The target is a LuxR family transcriptional regulator from Pandoraea: MEWGRQYARLVEMLDIAARETKSPAIQRSPFVDSRGNVQMDEITKFPIFGFNGKVLGIVTYRHDITRTIPPVRVYQIHRYFHPIAEAIKRSLVFFGADTDFLFLPTEAQIYVFLLRSERYSNKEIARFMGISDRTVECHCATLRNKIVDGDLAHVIHILKRKMSCDENSIQS

The starting binder is a nanobody: QVQLVESGGGLVQVGGSLRLSCVVSGSVPLYNPMGWYRQAPGKRREMVADIFFDGFTMYAGSVKGRFTISRDNAKKTSYLQMNNVKPEDTGVYYCRLKSSRDYWGQGTQVTVSS

Structure prediction before any mutation:
Amino acid sequence: MEWGRQYARLVEMLDIAARETKSPAIQRSPFVDSRGNVQMDEITKFPIFGFNGKVLGIVTYRHDITRTIPPVRVYQIHRYFHPIAEAIKRSLVFFGADTDFLFLPTEAQIYVFLLRSERYSNKEIARFMGISDRTVECHCATLRNKIVDGDLAHVIHILKRKMSCDENSIQS
Amino acid sequence: QVQLVESGGGLVQVGGSLRLSCVVSGSVPLYNPMGWYRQAPGKRREMVADIFFDGFTMYAGSVKGRFTISRDNAKKTSYLQMNNVKPEDTGVYYCRLKSSRDYWGQGTQVTVSS
């Protein structure tokens, strides 16, 4: 598909970079399969040297890093490939949280949910999203009405168990 | 109502640089992604770059490394910095705000000449 060609081009450019710099070349890229499943790949290419210091070949390593990136980023790559409603549904399935939602959250609400799971305060969430503290509080209240037993903390716990939340190396 | 206005298009020599701007007017949440698309004559409109409210970016493979998308949320503006332009970059460039309903600008022409 169209993204498959863009991804292949990225891989080819990475090969060239490793050869030219004579050092490992690393790139992260979203990937989507034919069934619409989305993941974040980290691709590393290592040059292998012969005598005279010439590059003899390239070794490629691919690693699915989707569980190590921030939950917000997981949603964003789904949002890139799918319409809003489908991206939200697929993301909740990925987090293992889909059966805990009685109703699908809006895009604003999924962002509030995910930023809360990353331990941001309501003030910080408001700043990131460009909305008021009051609006964040309203989204939280609505989220609780959309969640089984209103237990937002439980659903966040489920998400955190599913994810390996290392440092956010994507932001900055 | 929401409107998107592109600017900065024009003639540019091969290997040169050009900066496009898109200003969003109206009341709309700024957490929605903004993007740039382009259309050459006789071809389909294609994605060039997208940017999320927190600065996460996606690029078409044909422009990665040459083009940079950025946004200024305070000014409701996105920018596309086009460096090392090629003849195949010629086309009409459209700004997109990706909400539950897509918003598009009217487009700005970029022509790459040798």

The site is mostly helical. Binder CDR1 meets the patch around target Y111 and M129, while CDR2 covers target R73, Q76, R79 and Y80. Numbering is sequential along each chain, not by an antibody scheme. All structures and binding effects here are computed predictions, not experimental findings. Each design modifies the reference, meaning the best design so far.

Q: Binder Y31 rests on target E107, A108, Y111 and M129, while binder D54 forms a salt bridge with target R73 and a hydrogen bond with Q76. Briefly, what do Y31T and D54E do to binding?

A: They are predicted to impair it severely, leaving no reliable binding mode. Threonine probably cannot cover the ring's patch, though the two substitutions are not separated here.

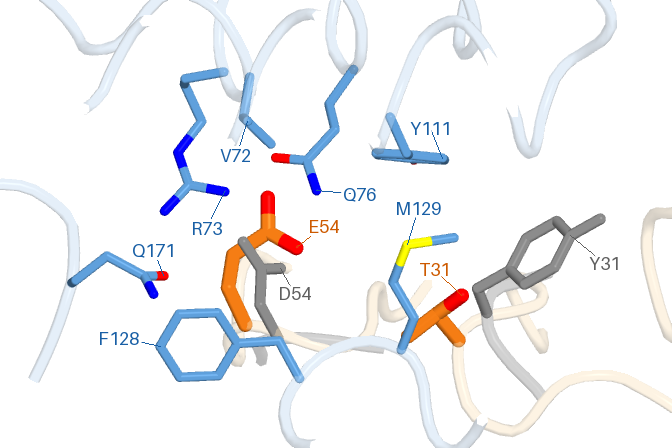
Y31T and D54E overlaid on the reference pose near target R73 and Y111, with old side chains gray, new ones orange and target residues blue. Throughout, dashed lines are the polar contacts of just the one model drawn; only those that persist from model to model count as bonds in the text.

Q: Binder D50 touches target Y80, binder F56 lies against target M40, R73, Q76 and I77, and binder S100 grazes target I84. If built, would a design with D50Y, F56W and S100D outbind the reference?

A: Most likely yes, the model says, and it becomes the reference. Y50 sets a ring against target Y80, W56 keeps the old contacts and adds target P30, and D100 stays peripheral. Extra aromatic surface plausibly helps, but no single substitution can take the credit.

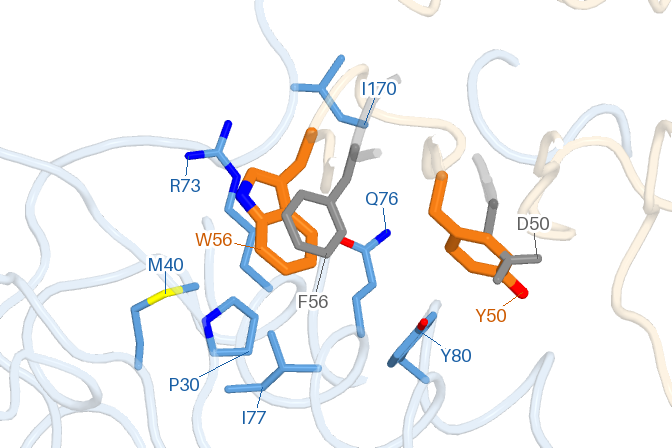
F56W and D50Y with target P30, M40, I77 and Y80.

Q: Binder Y31 covers the target Y111 patch, binder N32 brushes target E107, and binder W56 spans the surface around target M40 and I77. In which direction do Y31T, N32D and W56S push binding?

A: Steeply downward, by prediction, with no dependable placement of the binder. Losing two large rings is the likely cause, and target E107 might also repel the new aspartate.

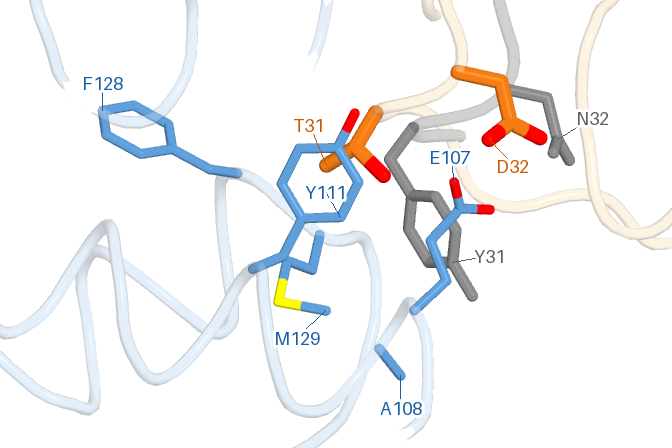
Y31T and N32D with target E107, Y111 and M129.

Q: Binder F53 sits among target V72, Y111 and F128. How does F53K stack up against the reference?

A: Far behind in predicted binding, and the model cannot settle on a complex. Lysine would bring a charge into a largely nonpolar pocket, where shedding its water is probably costly.

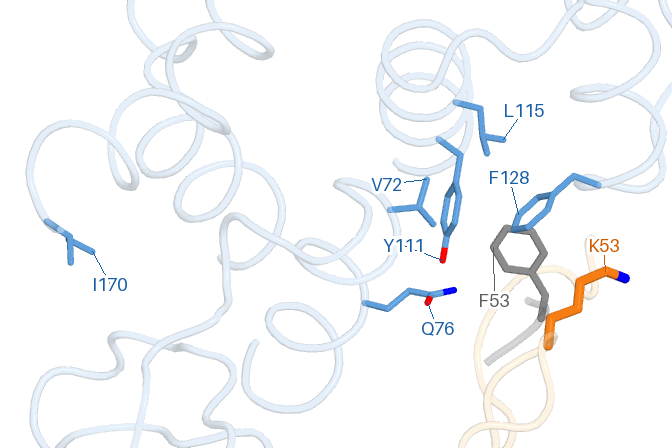
F53K with target V72, Y111 and F128.

Q: Binder Y50 leans on target Y80. Is Y50R deleterious to binding?

A: Yes, strongly so in the prediction, which yields no trustworthy arrangement. A long, flexible, positive side chain may fit poorly in the space beside target Y80.

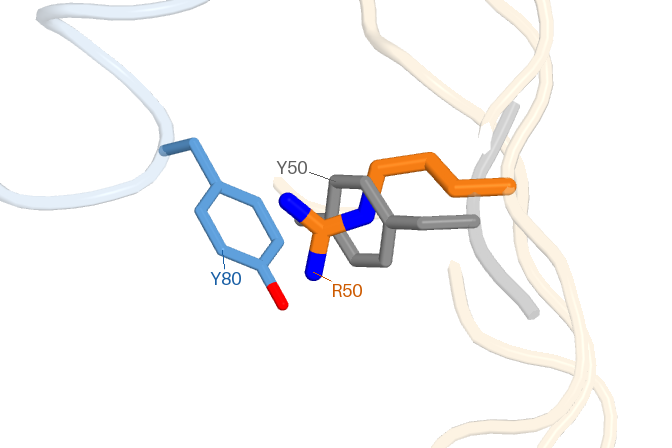
Y50R with target Y80.

Q: Binder F52 touches target Q76. Binder K98 lies against target R79 and hydrogen-bonds with it and with Y80. In short, what do F52Y and K98R mean for binding?

A: A large predicted loss. Y52 gains a hydrogen bond to the backbone of target Q76. R98 still bonds to the backbone of target R79 and Y80, but loses its packing against R79 and the bond from its own backbone. Binder W56 and G61 also lose target P30 and Q6, respectively, so the bulkier pair may shift the binder.

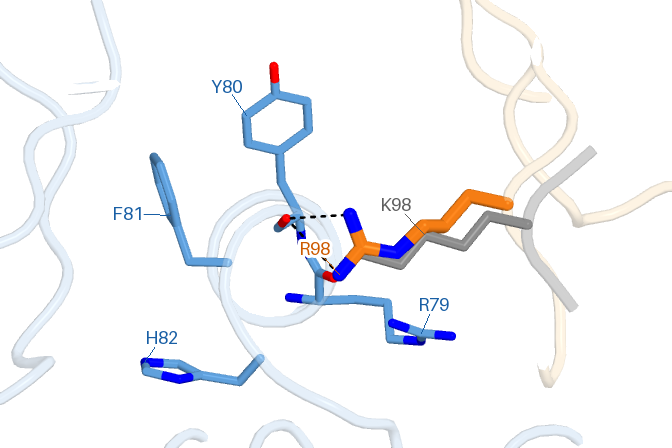
K98R with target R79, Y80, F81 and H82.

Q: Binder L30 skims target M129 and G130, binder Y50 meets target Y80, and binder D54 pairs with target R73. Would a design with L30R, Y50H and D54E beat the reference?

A: Probably not; they are predicted to be about even, so the reference stays. R30 hydrogen-bonds to the backbone of target G130, and H50 keeps a ring on target Y80. E54 retains the salt bridge while adding target Q76 and F128. Binder F53, W56 and M58 each lose some packing, which may offset these gains.

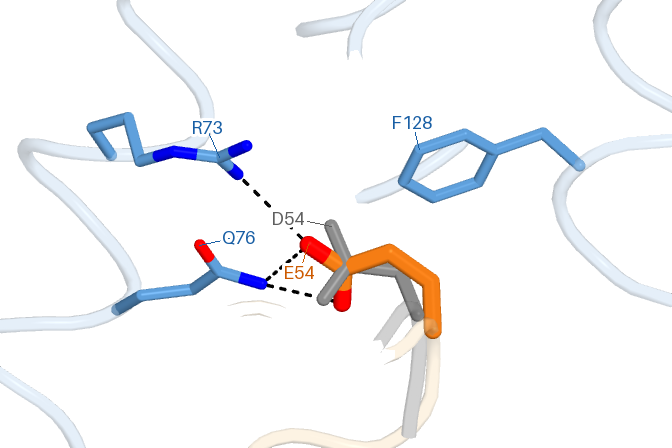
D54E with target R73, Q76 and F128, the old binder overlaid on the new pose.

Q: Binder M58 nestles among target W3, P30 and Y80. Which way does M58S move binding?

A: Sharply downward in the model, with no convincing complex. Serine is probably too short and polar to bridge these rings as methionine does.

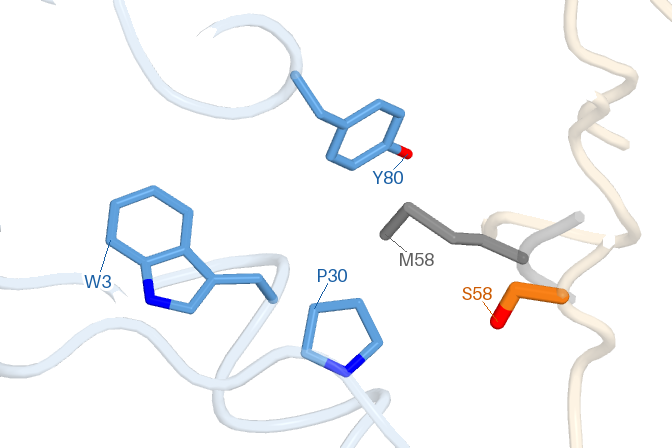
M58S with target W3, P30 and Y80.

Q: Binder F53 contacts target V72, Y111 and F128, and binder M58 contacts target W3, P30 and Y80. How does a design with F53T and M58Q compare with the reference?

A: Its predicted binding is far behind, and its placement is uncertain. Both substitutions put polar groups on hydrophobic patches. Glutamine roughly preserves methionine's length, but its effect cannot be separated from the lost ring.

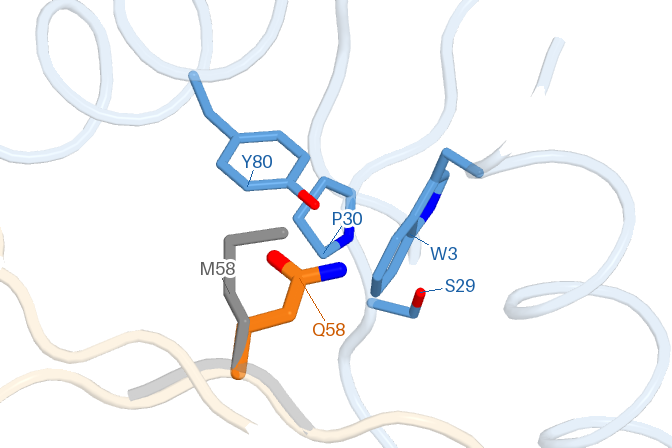
M58Q overlaid on the reference pose near target W3, P30 and Y80.

Q: The ring of binder F53 lies against target V72, Y111 and F128. Does F53Y harm binding?

A: Yes, it is predicted to, though less than lysine does. Y53 keeps only target Y111, and binder contacts with target P30 and Q6 disappear elsewhere. The pocket seems to accommodate the added hydroxyl poorly.

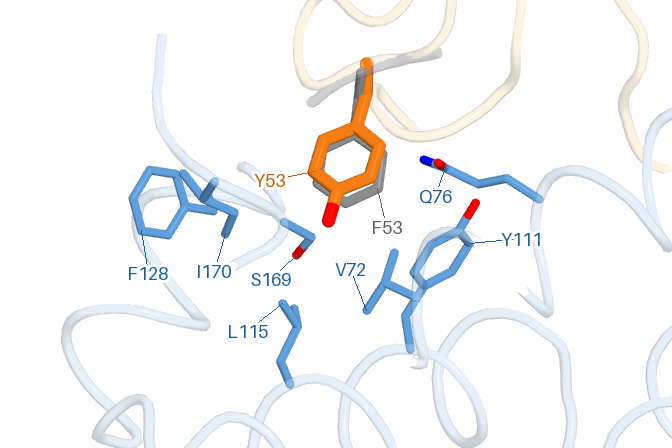
F53Y with target V72, Y111, L115 and F128.

Q: Binder F52 and W56 both touch target Q76, with W56 extending to target P30 and M40, while binder K98 holds target R79 and Y80. Briefly, how do F52L, W56E and K98D affect binding?

A: They are expected to impair it greatly, and no clear binding mode emerges. Two rings vanish, and aspartate cannot donate hydrogen bonds to backbone carbonyls as lysine can. Any of these losses could be responsible.

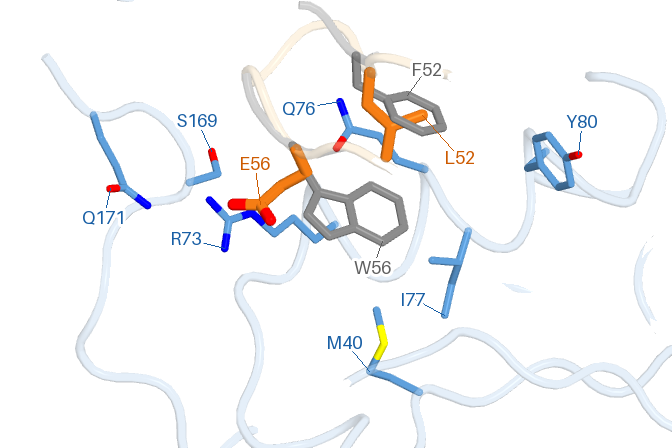
W56E and F52L overlaid on the reference pose near target M40, Q76 and I77.

Q: Binder Y31 lies on target E107, A108, Y111 and M129, and binder D54 pairs with target R73. Would a design with Y31L and D54E bind better than the reference?

A: Probably not; it is predicted to fall far short, without a settled position on the target. Since D54E was tolerated alongside other substitutions, suspicion falls on Y31L. This patch may need a broad ring rather than hydrophobicity alone.

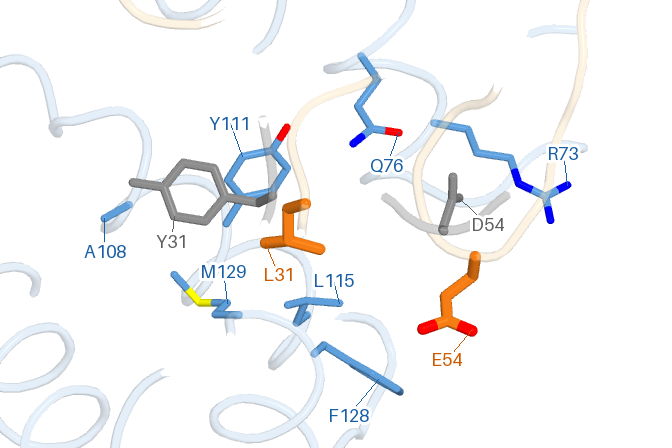
Y31L and D54E with target R73, A108, Y111 and M129.

Q: Binder L30 makes only glancing contact with target M129 and G130. In which direction does L30I push binding?

A: Upward, by prediction, and this design becomes the reference. I30 settles against both target residues. The two side chains are isomers, so branching nearer the backbone probably gives the closer fit.

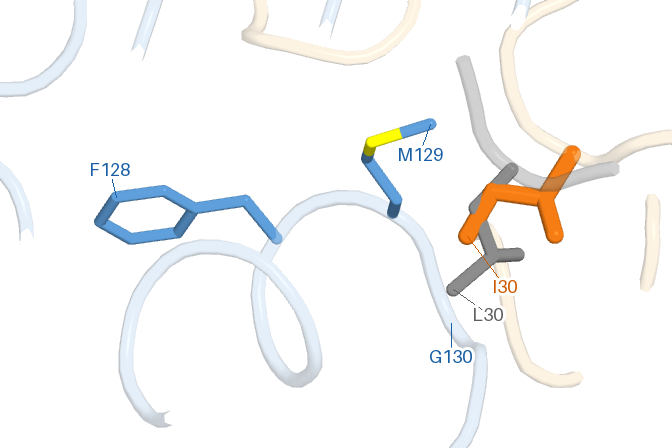
L30I with target F128, M129 and G130.

Q: Binder V28 has no lasting target contact, while binder Y31 covers target E107, A108, Y111 and M129. How does a design with V28I and Y31W stack up?

A: Ahead in predicted binding, so it becomes the reference. W31 keeps those contacts and reaches target I131, and binder N32 gains a hydrogen bond to target R79. I28 still makes no steady contact, so the larger ring is the likelier contributor, although it is not tested alone.

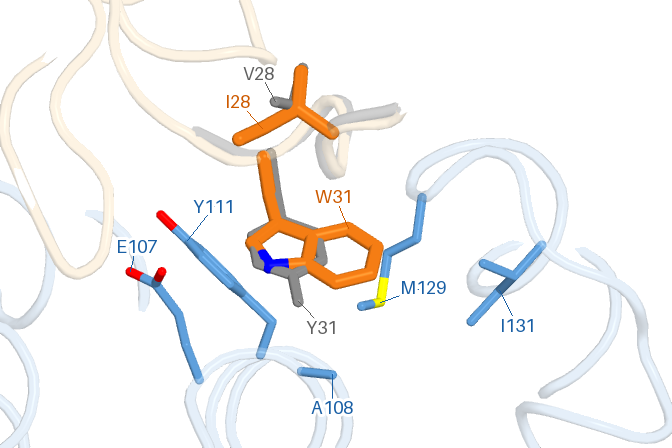
Y31W and V28I with target Y111, M129 and I131.

Q: Binder D54 forms a salt bridge with target R73, hydrogen-bonds to Q76 and touches I170. Is D54Y deleterious?

A: Yes, severely, according to the model. Y54 lies against target V72, L115 and I170 but gives up both polar interactions. The added packing apparently cannot replace an acidic partner for target R73.

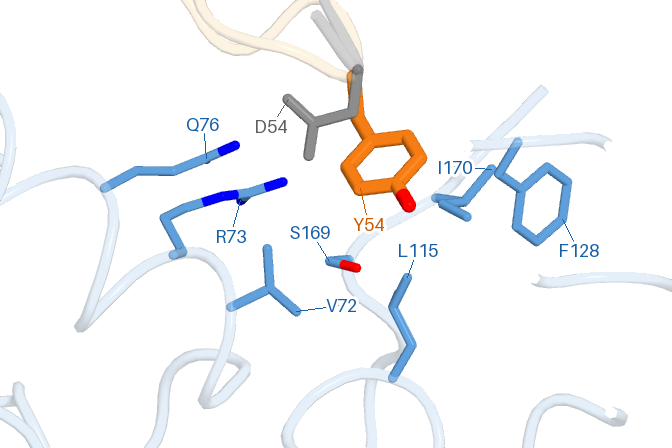
D54Y with target V72, R73, Q76, L115 and I170.

Q: Binder I30 touches target M129, binder P33 touches target R79, and binder F52 meets target Q76 and R79. In brief, what do I30V, P33W and F52L do to binding?

A: They weaken it greatly in the prediction, leaving no credible complex. Tryptophan may crowd the space that compact proline fills, while the other substitutions shrink contacting side chains.

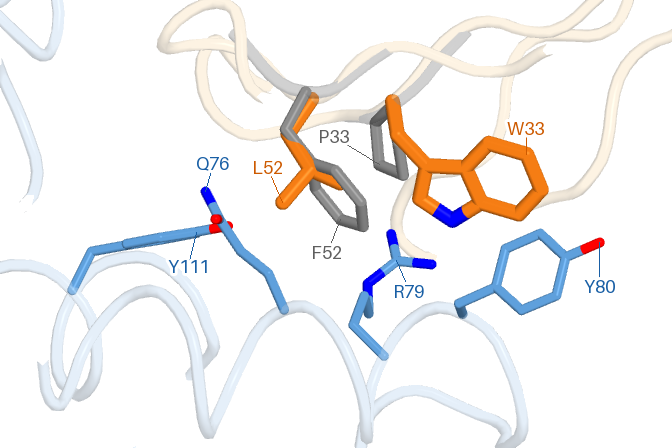
F52L and P33W overlaid on the reference pose near target Q76 and R79.

Q: Binder P33 meets target R79, binder Y50 meets target Y80, and binder W56 covers the target M40 and I77 patch. Would a design with P33W, Y50M and W56Q beat the reference?

A: Probably not; its computed binding falls far short, and its position is unresolved. Crowding at binder position 33 and the loss of aromatic packing are both plausible causes.

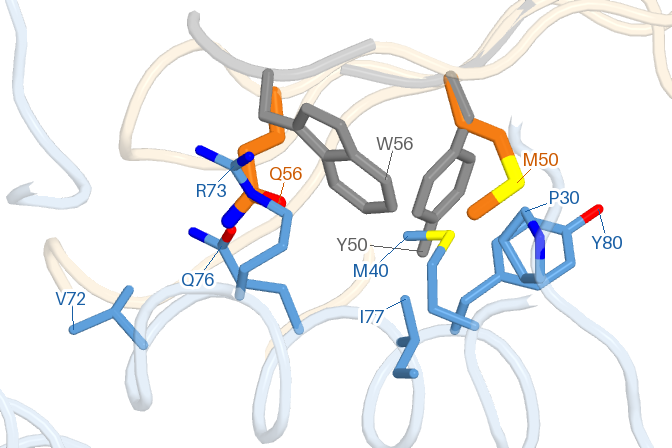
W56Q and Y50M overlaid on the reference pose near target M40, I77 and Y80.

The best design overall carries V28I, L30I, Y31W, D50Y, F56W and S100D, and is predicted to bind far better than the starting nanobody: QVQLVESGGGLVQVGGSLRLSCVVSGSIPIWNPMGWYRQAPGKRREMVAYIFFDGWTMYAGSVKGRFTISRDNAKKTSYLQMNNVKPEDTGVYYCRLKSDRDYWGQGTQVTVSS

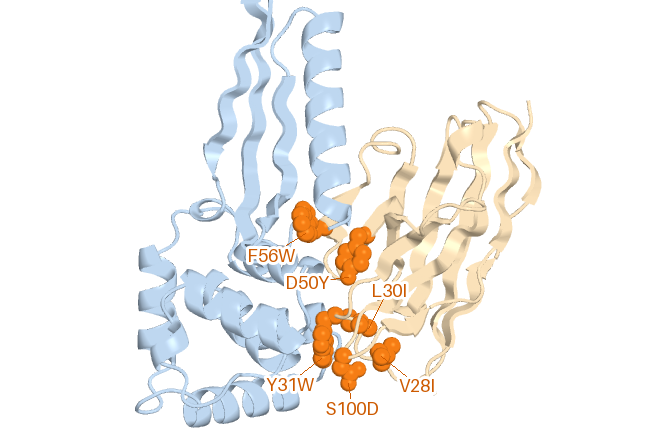
The final complex, with the target pale blue, the binder pale orange and side chains that differ from the start as orange spheres.

Against this target, the predictions favor broad hydrophobic contact around a few polar anchors. In binder CDR1, that means isoleucine at 30 and a large aromatic at 31, both against target M129. In CDR2, they favor phenylalanine at 53 beside target Y111, methionine at 58 among target W3, P30 and Y80, and an acid at 54 facing target R73. A ring at binder position 50 and tryptophan at 56 are favored together. Binder P33, F52 and K98 surround target R79 and seem worth keeping, though they are changed only in combinations. The predictions disfavor positive charge at binder positions 50 and 53, a hydroxyl on the ring at 53, tyrosine at 54, and smaller or polar nonaromatic replacements at 31, 56 and 58.